# Side-chain changes in a minibinder against a Sulfolobaceae FkbM protein

The target was a methyltransferase FkbM domain-containing protein from Sulfolobaceae.

Target sequence: MNVRKWFSFEEGEVFVDVGAYIGAYTLRAAKNKCTVYSFEPNPNSFKILSLNVHDNKFDNVKLYNVALGSKEGEVTIELDFDETHVSQSGYRVKILTLDSLKLSRIDLLKIDVEGLENEVLIGAENTLDRTNKVIIEVHEQNRNFVDTKLQGHGLYKLKEELTYPGIYYAMYVRK

Starting binder sequence: MVERKITVKIEEEKPPLVTEEEMEKYKKLAKKRAERYIKELGLEDKPVDVIIEFVFPPEEEIKPGDKPTPIIFIENV

Co-folded model of the target and the binder:
């Protein structure tokens, strides 16, 4: 899978890692002296992410143990160790919107949230207008919403690659 | 005694300037770090895989003695 080659990180760029998991892209961006904002709701994954960032001594990363969604609130998640899904019982996780962070510029926005990509985009109306490139994992049922939403913000699909049946990565760039 | 499987997979394209001796040192340190993570996460008795990935500076910027950034992956088996 060549999606990793889609990610380039240059000093001084702002990278936002939504669904950071254990930090593969967060650490690459931090190593290349980006300013990094990383979001991971799963507390087990977040602990590993935090350990990876701390033990490599990066001071250019801000970590958030929250989900990003369409409005502020809370969600209960049930955990398999490295998987998250919404349930009636389990851990309570805070929800923020990307817009609530009031970021002034994003050079690269990564969204990989296991089927909740529409909610992230809905909460990012102002943020998307200040974003130069989006790389997003899309579930096929969300294709039309994602295309329409991003195009409405001046971001147009440059390429896509199937990664798993019904799931693809796509890159959108500002026209 | 509870048998514990830690599978360490080092998936890294080693830059030419990094010696095999240096690479073995980095692998040893990353394995020790991964074992600490397993303990801190309460996974000592769980069947987990560990994958260690190294991030180096861009190949054209690598100098002798540059330290890689290890990324520790811990997965259920």
């Amino acid at each position: 899978m060549n999606v990793r080659k889609w990610f380039s990180f240059e000093e001084g760029e702002v990278f936002v890692d939504v669904g950071a998991y254990i930090g593969a892209y967060t650490l690459r961006a931090a190593k290349n002296k980006c300013t990094v904002y990383s979001f991971e709701p799963n507390p087990n994954s977040f602990k590993i992410l935090s350990l990876n960032v701390h033990d490599n001594k990066f001071d250019n990363v801000k970590l958030y143990n929250v989900a990003l969604g369409s409005k502020e609130g809370e969600v209960t998640i049930e955990l398999d160790f490295d998987e998250t899904h919404v349930s009636q019982s389990g851990y309570r996780v805070k929800i923020l919107t990307l817009d609530s962070l009031k970021l002034s510029r994003i050079d690269l926005l990564k969204i990989d949230v296991e089927g909740l990509e529409n909610e992230v985009l809905i909460g990012a109306e102002n943020t998307l207008d200040r974003t130069n490139k989006v790389i997003i994992e899309v579930h096929e049922q969300n294709r039309n919403f994602v295309d329409t939403k991003l195009q409405g913000h001046g971001l147009y699909k440059l390429k896509e690659e199937l990664t798993y049946p019904g799931i693809y990565y796509a890159m959108y760039v500002r026209k | 005694m509870v048998e514990r499987k830690i599978t360490v997979k080092i998936e890294e394209e080693k830059p030419p300037l990094v010696t095999e001796e240096e690479m073995e040192k980095y692998k040893k340190l990353a394995k020790k770090r991964a074992e600490r993570y397993i303990k801190e996460l309460g996974l000592e008795d769980k069947p987990v895989d560990v994958i260690i990935e190294f991030v180096f500076p861009p190949e054209e910027e690598i100098k002798p003695g540059d330290k890689p950034t290890p990324i520790i992956f811990i997965e259920n088996v």

All structures and binding effects here were computed rather than measured, and they may be mistaken.

## 1. I72L

The I72L variant was predicted to be far less able to bind the target. In the binder's third strand, I72 had made a backbone hydrogen bond to target N52; with leucine, no reliable binding pose emerged. Leucine offers the same backbone groups, so isoleucine's shape or its greater preference for strands may have mattered. The starting sequence remained the working design.

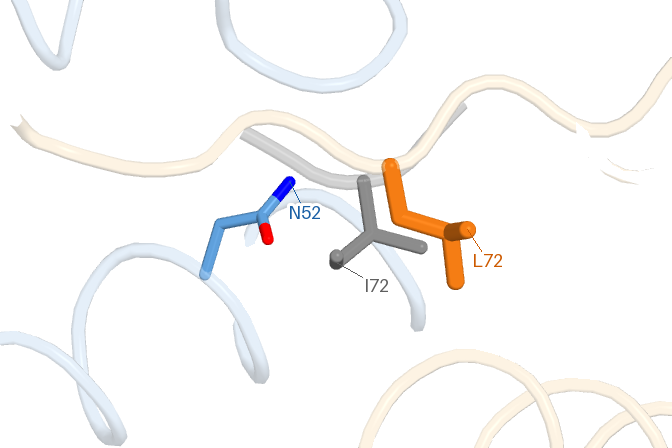
I72L beside target N52, with the old side chain in gray, the new one in orange and the target in blue. In every panel, a dashed line is a polar contact in that particular model; a bond that most other predictions lack is treated as absent in the text.

## 2. P57I/F73Y

Swapping in P57I/F73Y gave a stronger predicted binder. Loop residue 57 still rested against target K31, and strand residue 73 against target I22, while binder I74 lost its contact with target F81. Isoleucine frees the backbone from proline's ring and tyrosine adds a hydroxyl, but the contacts did not explain the gain, and neither change was tried alone. Both entered the working design.

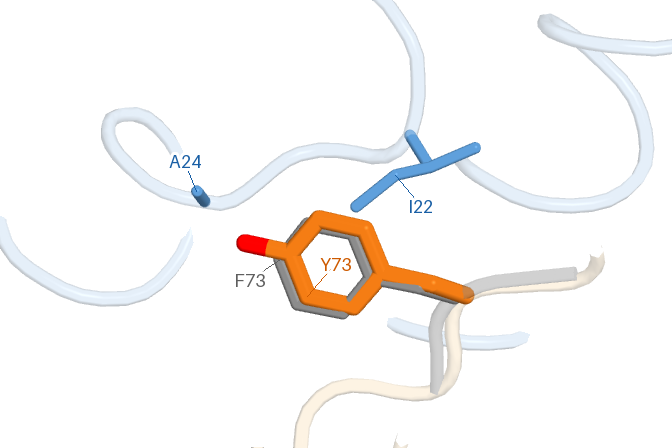
F73Y with target I22 and A24.

## 3. R33Q

For R33Q, the predicted outcome was a loss of affinity. From the binder's first helix, R33 had lain against target D55 and hydrogen-bonded to its backbone and to target N56. The shorter, neutral glutamine only grazed those residues. Binder Y37 gained a hydrogen bond to target N52, apparently too little compensation, and the change was dropped.

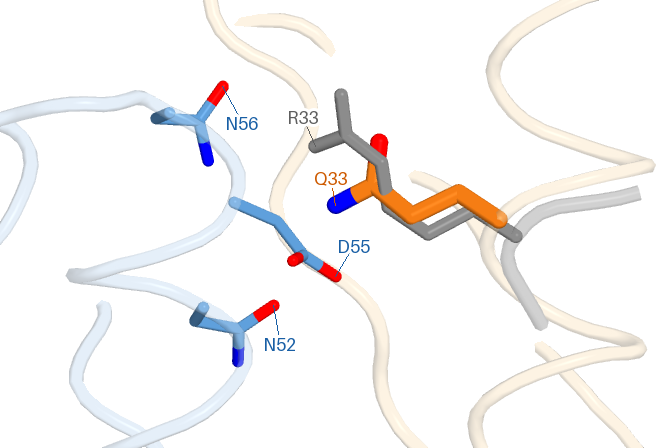
R33Q with target N52, D55 and N56.

## 4. K67M

With K67M in the binder, the complex was expected to be much less stable. This loop position hydrogen-bonded to target K31 through its backbone both before and after, so the contacts left the loss unexplained. Lysine's charge or its preference for solvent may have helped the loop, and the working design kept it.

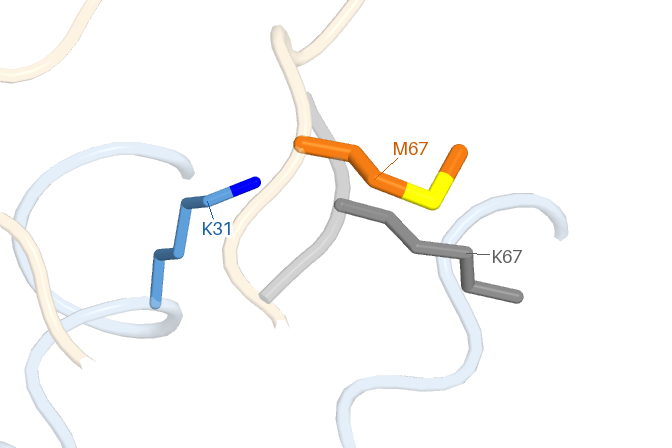
K67M with target K31.

## 5. E11Q/K67S/P70D

For E11Q/K67S/P70D, the computed call was far worse. Binder E11 had formed a salt bridge with target R4, while the backbones of K67 and P70 had bonded to target K31 and N56, respectively. The variant could not be placed with confidence and was discarded. Lost charge pairing or the loss of proline's rigidity could have contributed, but the changes could not be judged separately.

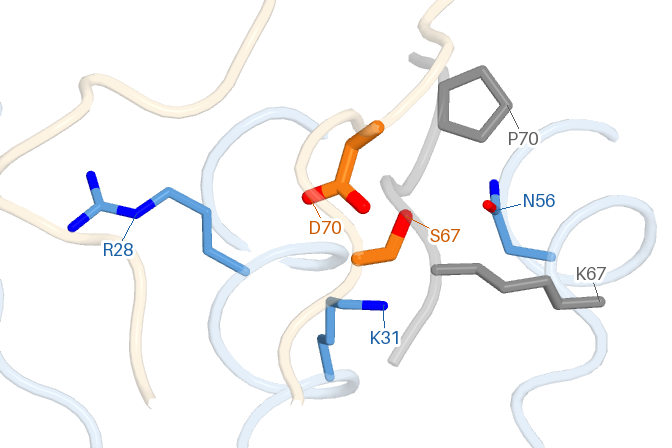
P70D and K67S with target R28, K31 and N56.

## 6. R36L/Y37G

Predicted binding with R36L/Y37G worsened sharply. In the first helix, R36 had made a salt bridge with target D55, and Y37 had packed against target L51 and D55 while hydrogen-bonding to D55 and the backbone of L51 and N52. Leucine cannot pair with an acid, and glycine removes the ring and tends to loosen helices. Either might explain why no convincing pose remained. Neither change was kept.

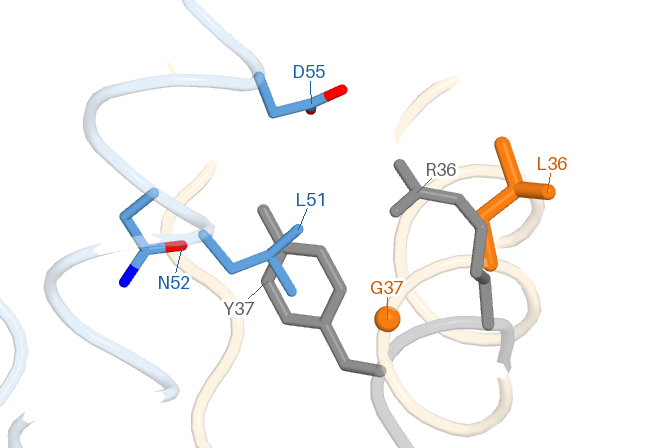
Y37G and R36L with target L51, N52 and D55.

## 7. K67D

The K67D variant was modelled as much less able to bind. Lysine's backbone had bonded to target K31, whereas the aspartate variant had no dependable pose. Since both a neutral and an acidic replacement had fared badly, the positive side chain itself seemed useful, and it stayed.

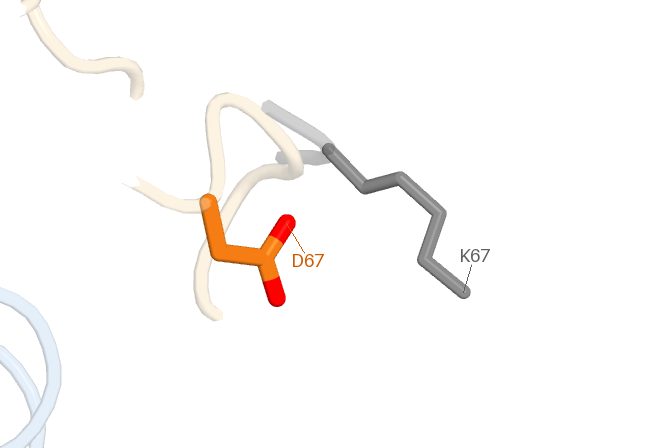
K67D, with the variant laid onto the earlier design's pose.

## 8. E11R/E53H/I74T

Introducing E11R/E53H/I74T left a far weaker binder in the prediction. Binder E11 and E53 had both formed salt bridges with target R4, and I74 in the third strand had lain against target I48. The changes put a positive charge near R4, removed the acids and made a hydrophobic contact residue smaller and more polar. Any of these might have left the pose as uncertain as it was, and all were rejected.

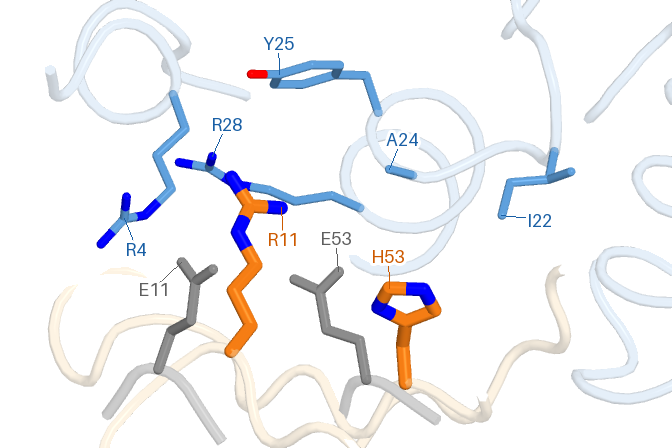
E11R and E53H with target R4, I22, A24, Y25 and R28.

## 9. P68I

The predicted result of P68I was reduced affinity. Either residue at this loop position only brushed target K31, but contacts moved elsewhere. Binder Y37, I71 and Y73 gained contacts with target N52, I22 and Y21, respectively, while binder E53 lost its salt bridge to R4 and T69 its packing against K31. Proline probably helped shape the loop, and it was retained.

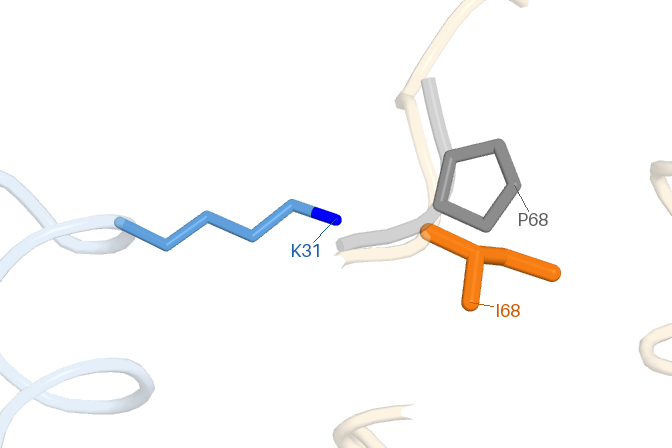
P68I with target K31.

## 10. R36N/K67Y

Once the binder acquired R36N/K67Y, the modelled complex was far less stable. N36 made no lasting contact in place of the salt bridge to target D55. Y67 kept the backbone bond to target K31, and binder Y37 gained a hydrogen bond to target N52. The missing bridge was a plausible cost, but replacing K67 alone had already been damaging. The pair was set aside.

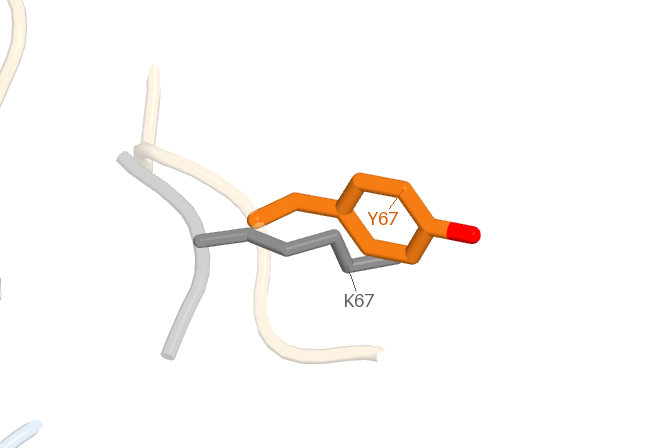
K67Y in close-up.

## 11. I57E/P70N/I71N

On I57E/P70N/I71N, the computed verdict was much worse. Binder I57 had leaned on target K31, the P70 backbone had bonded to target N56, and I71 had covered target A24 and L27. The variant gave no trustworthy pose and was not kept. Polar asparagine probably suited the nonpolar patch under position 71 poorly, though its effect was not isolated.

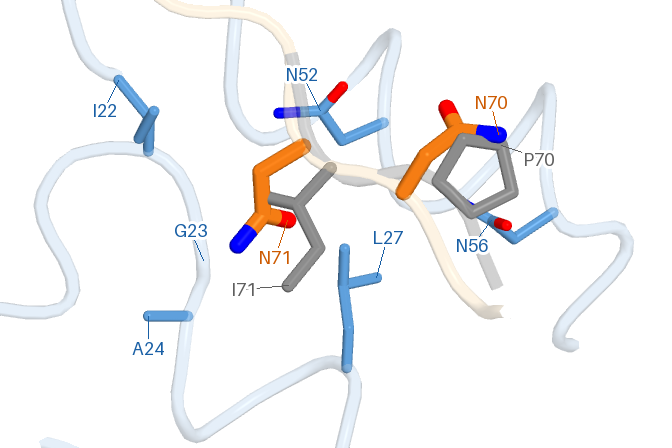
I71N and P70N with target I22, G23, A24, L27, N52 and N56.

## 12. R33I

Modelled binding with R33I improved. Isoleucine gave up arginine's contacts with target D55 and N56 and made no steady ones of its own, but the pose shifted. Binder E40 and L41 now packed against target L51, and Y37 gained a hydrogen bond to target N52. Meanwhile, E11 lost its packing and E53 its salt bridge with target R4, and T69 lost its hydrogen bond to target K31.

The Y37 bond had also appeared with glutamine at position 33, so the new packing around L51 was a likelier source of the gain. R33I joined the working design.

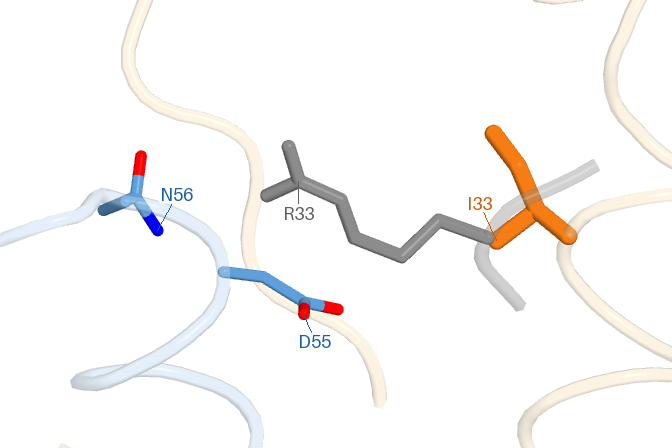
R33I with target D55 and N56.

## 13. E11D/N76P

The E11D/N76P variant was expected to bind far less well. Binder E11 had no persistent contact in the working design, while N76, at the end of the third strand, sat against target F81 and D82. No clear pose was found after the changes. Proline lacks a backbone NH and may have disturbed the strand, although E11D could not be cleared of blame. Both were dropped.

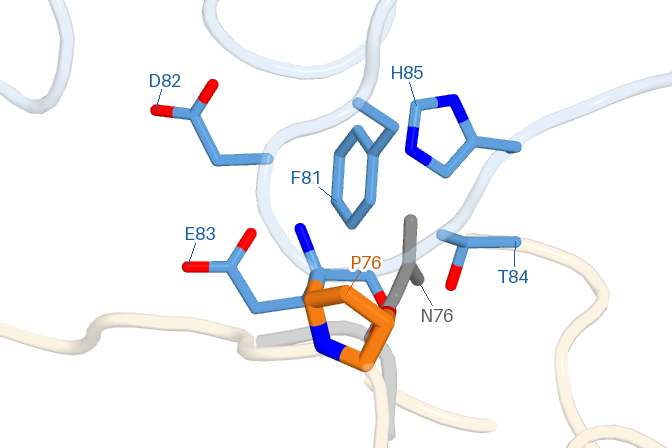
N76P with target F81, D82, E83, T84 and H85.

## 14. T69V

Putting in T69V produced a much weaker predicted binder. Loop residue T69 had packed against target L27, and with valine the binder could not be positioned reliably. Valine is similar in size but has a methyl in place of the hydroxyl, suggesting that the hydroxyl mattered even without a hydrogen bond to the target in this pose. Threonine stayed.

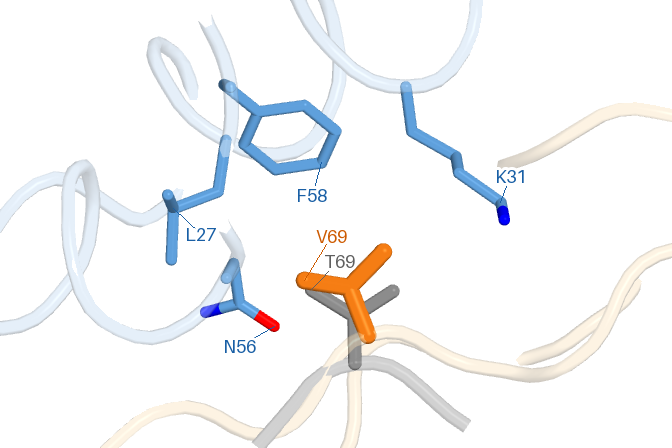
T69V with target L27, K31, N56 and F58.

## 15. K9I/I33R/F56Y

For K9I/I33R/F56Y, the prediction was a gain of affinity. Position 9, in the first strand, made no steady target contact before or after. Restored R33 recovered its contacts with target D55 and N56, and loop residue Y56 lay against target R4 and R28, where phenylalanine had met R4 and K5.

Binder E61 gained a hydrogen bond to the backbone of target F9, and T69 bonded to target K31 and packed against N56. The contacts gained with R33I disappeared. No single change could take the credit, and all three went into the working design.

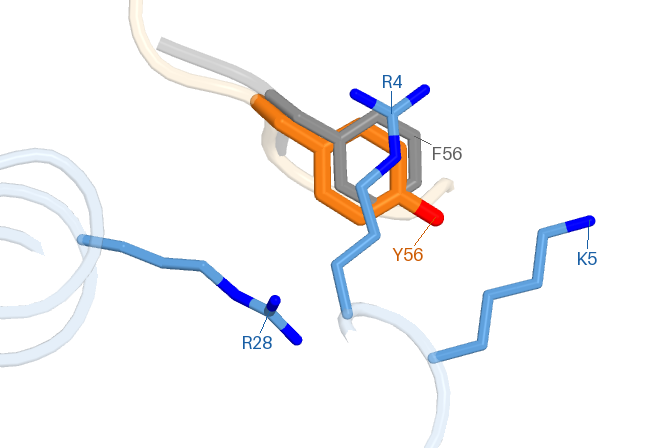
F56Y with target R4, K5 and R28.

## 16. E11L/R33E/R36L

Given E11L/R33E/R36L, the complex was predicted to be much less stable. L11 lost the salt bridge to target R4 and only skimmed R4 and R28, while E33 and L36 no longer held target D55. The pose moved: binder Y37 gained a bond to target N52, but T69 lost packing with target N56 and F58, and Y73 with target Y21. Lost charge pairing, perhaps with repulsion between E33 and D55, was a likely cause. The working design stood.

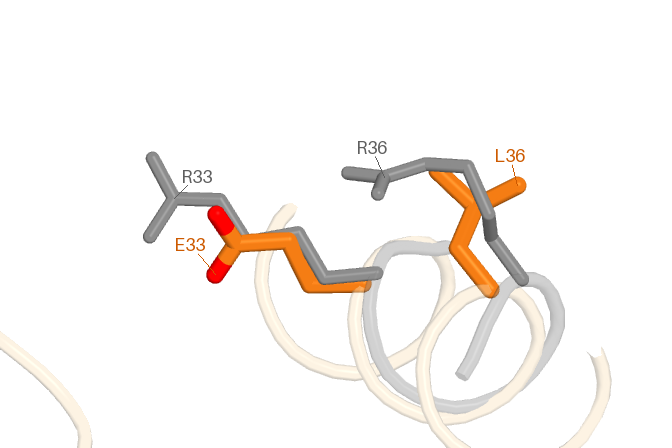
R33E and R36L, with the old binder laid onto the new pose.

## 17. R33Q/E40L

Computed binding with R33Q/E40L worsened greatly. Q33 still touched target D55 but lacked arginine's hydrogen bonds. Further along the helix, E40 had been at the fringe of target K47 and L51, and leucine scarcely reached L51. Binder Y37 also lost its hydrogen bond to D55, and L41 its packing against target I48. R33Q had hurt in an earlier background, but its share here was unclear. Neither change was kept.

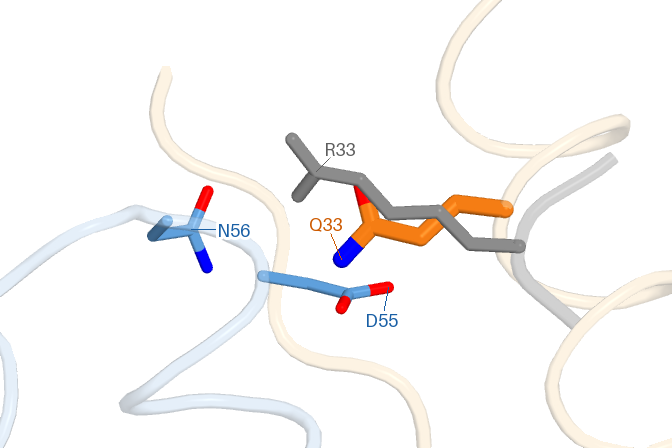
R33Q with target D55 and N56.

## The final design and what the target favored

The best design was variant 15, predicted to bind far better than the start. It carried K9I/F56Y/P57I/F73Y, with position 33 back at arginine.

Final binder sequence: MVERKITVIIEEEKPPLVTEEEMEKYKKLAKKRAERYIKELGLEDKPVDVIIEFVYIPEEEIKPGDKPTPIIYIENV

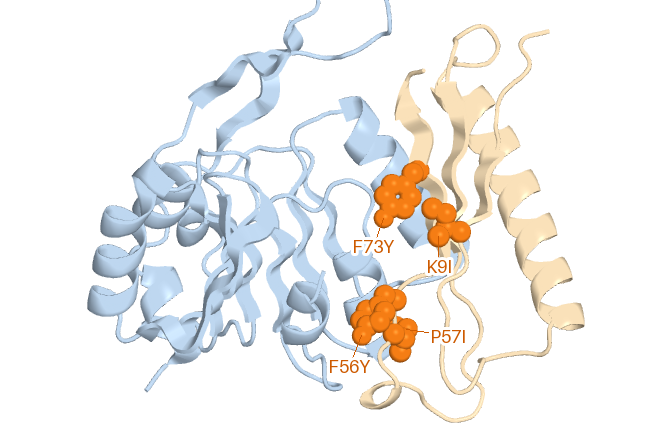
The final complex, with the target in pale blue, the binder in pale orange and side chains that differ from the start as orange spheres.

The predictions favored a binder helix that met target D55 with R33, R36 and Y37, while L41 lay against target K47 and I48. Position 33 allowed an alternative in isoleucine, with a shifted pose, but glutamine fared poorly. In the third strand, they favored nonpolar or aromatic side chains: I71 and Y73 on the target patch from Y21 to L27, and I74 on target I48. Binder P70 and I72 supplied backbone bonds to target N56 and N52, and polar N76 bonded to target D80.

In the loops, the favored design paired acidic E11 and E61 with target R4 and R28, and laid V55, Y56 and I57 against the long side chains of target R4, R28 and K31. Many of these preferences rested on modelled contacts or grouped changes. The clearest things to avoid came from single changes: even the conservative I72L and T69V, and replacements of K67 or P68, lowered predicted binding. Combinations that stripped away the charged partners of target D55 or R4 were also strongly disfavored.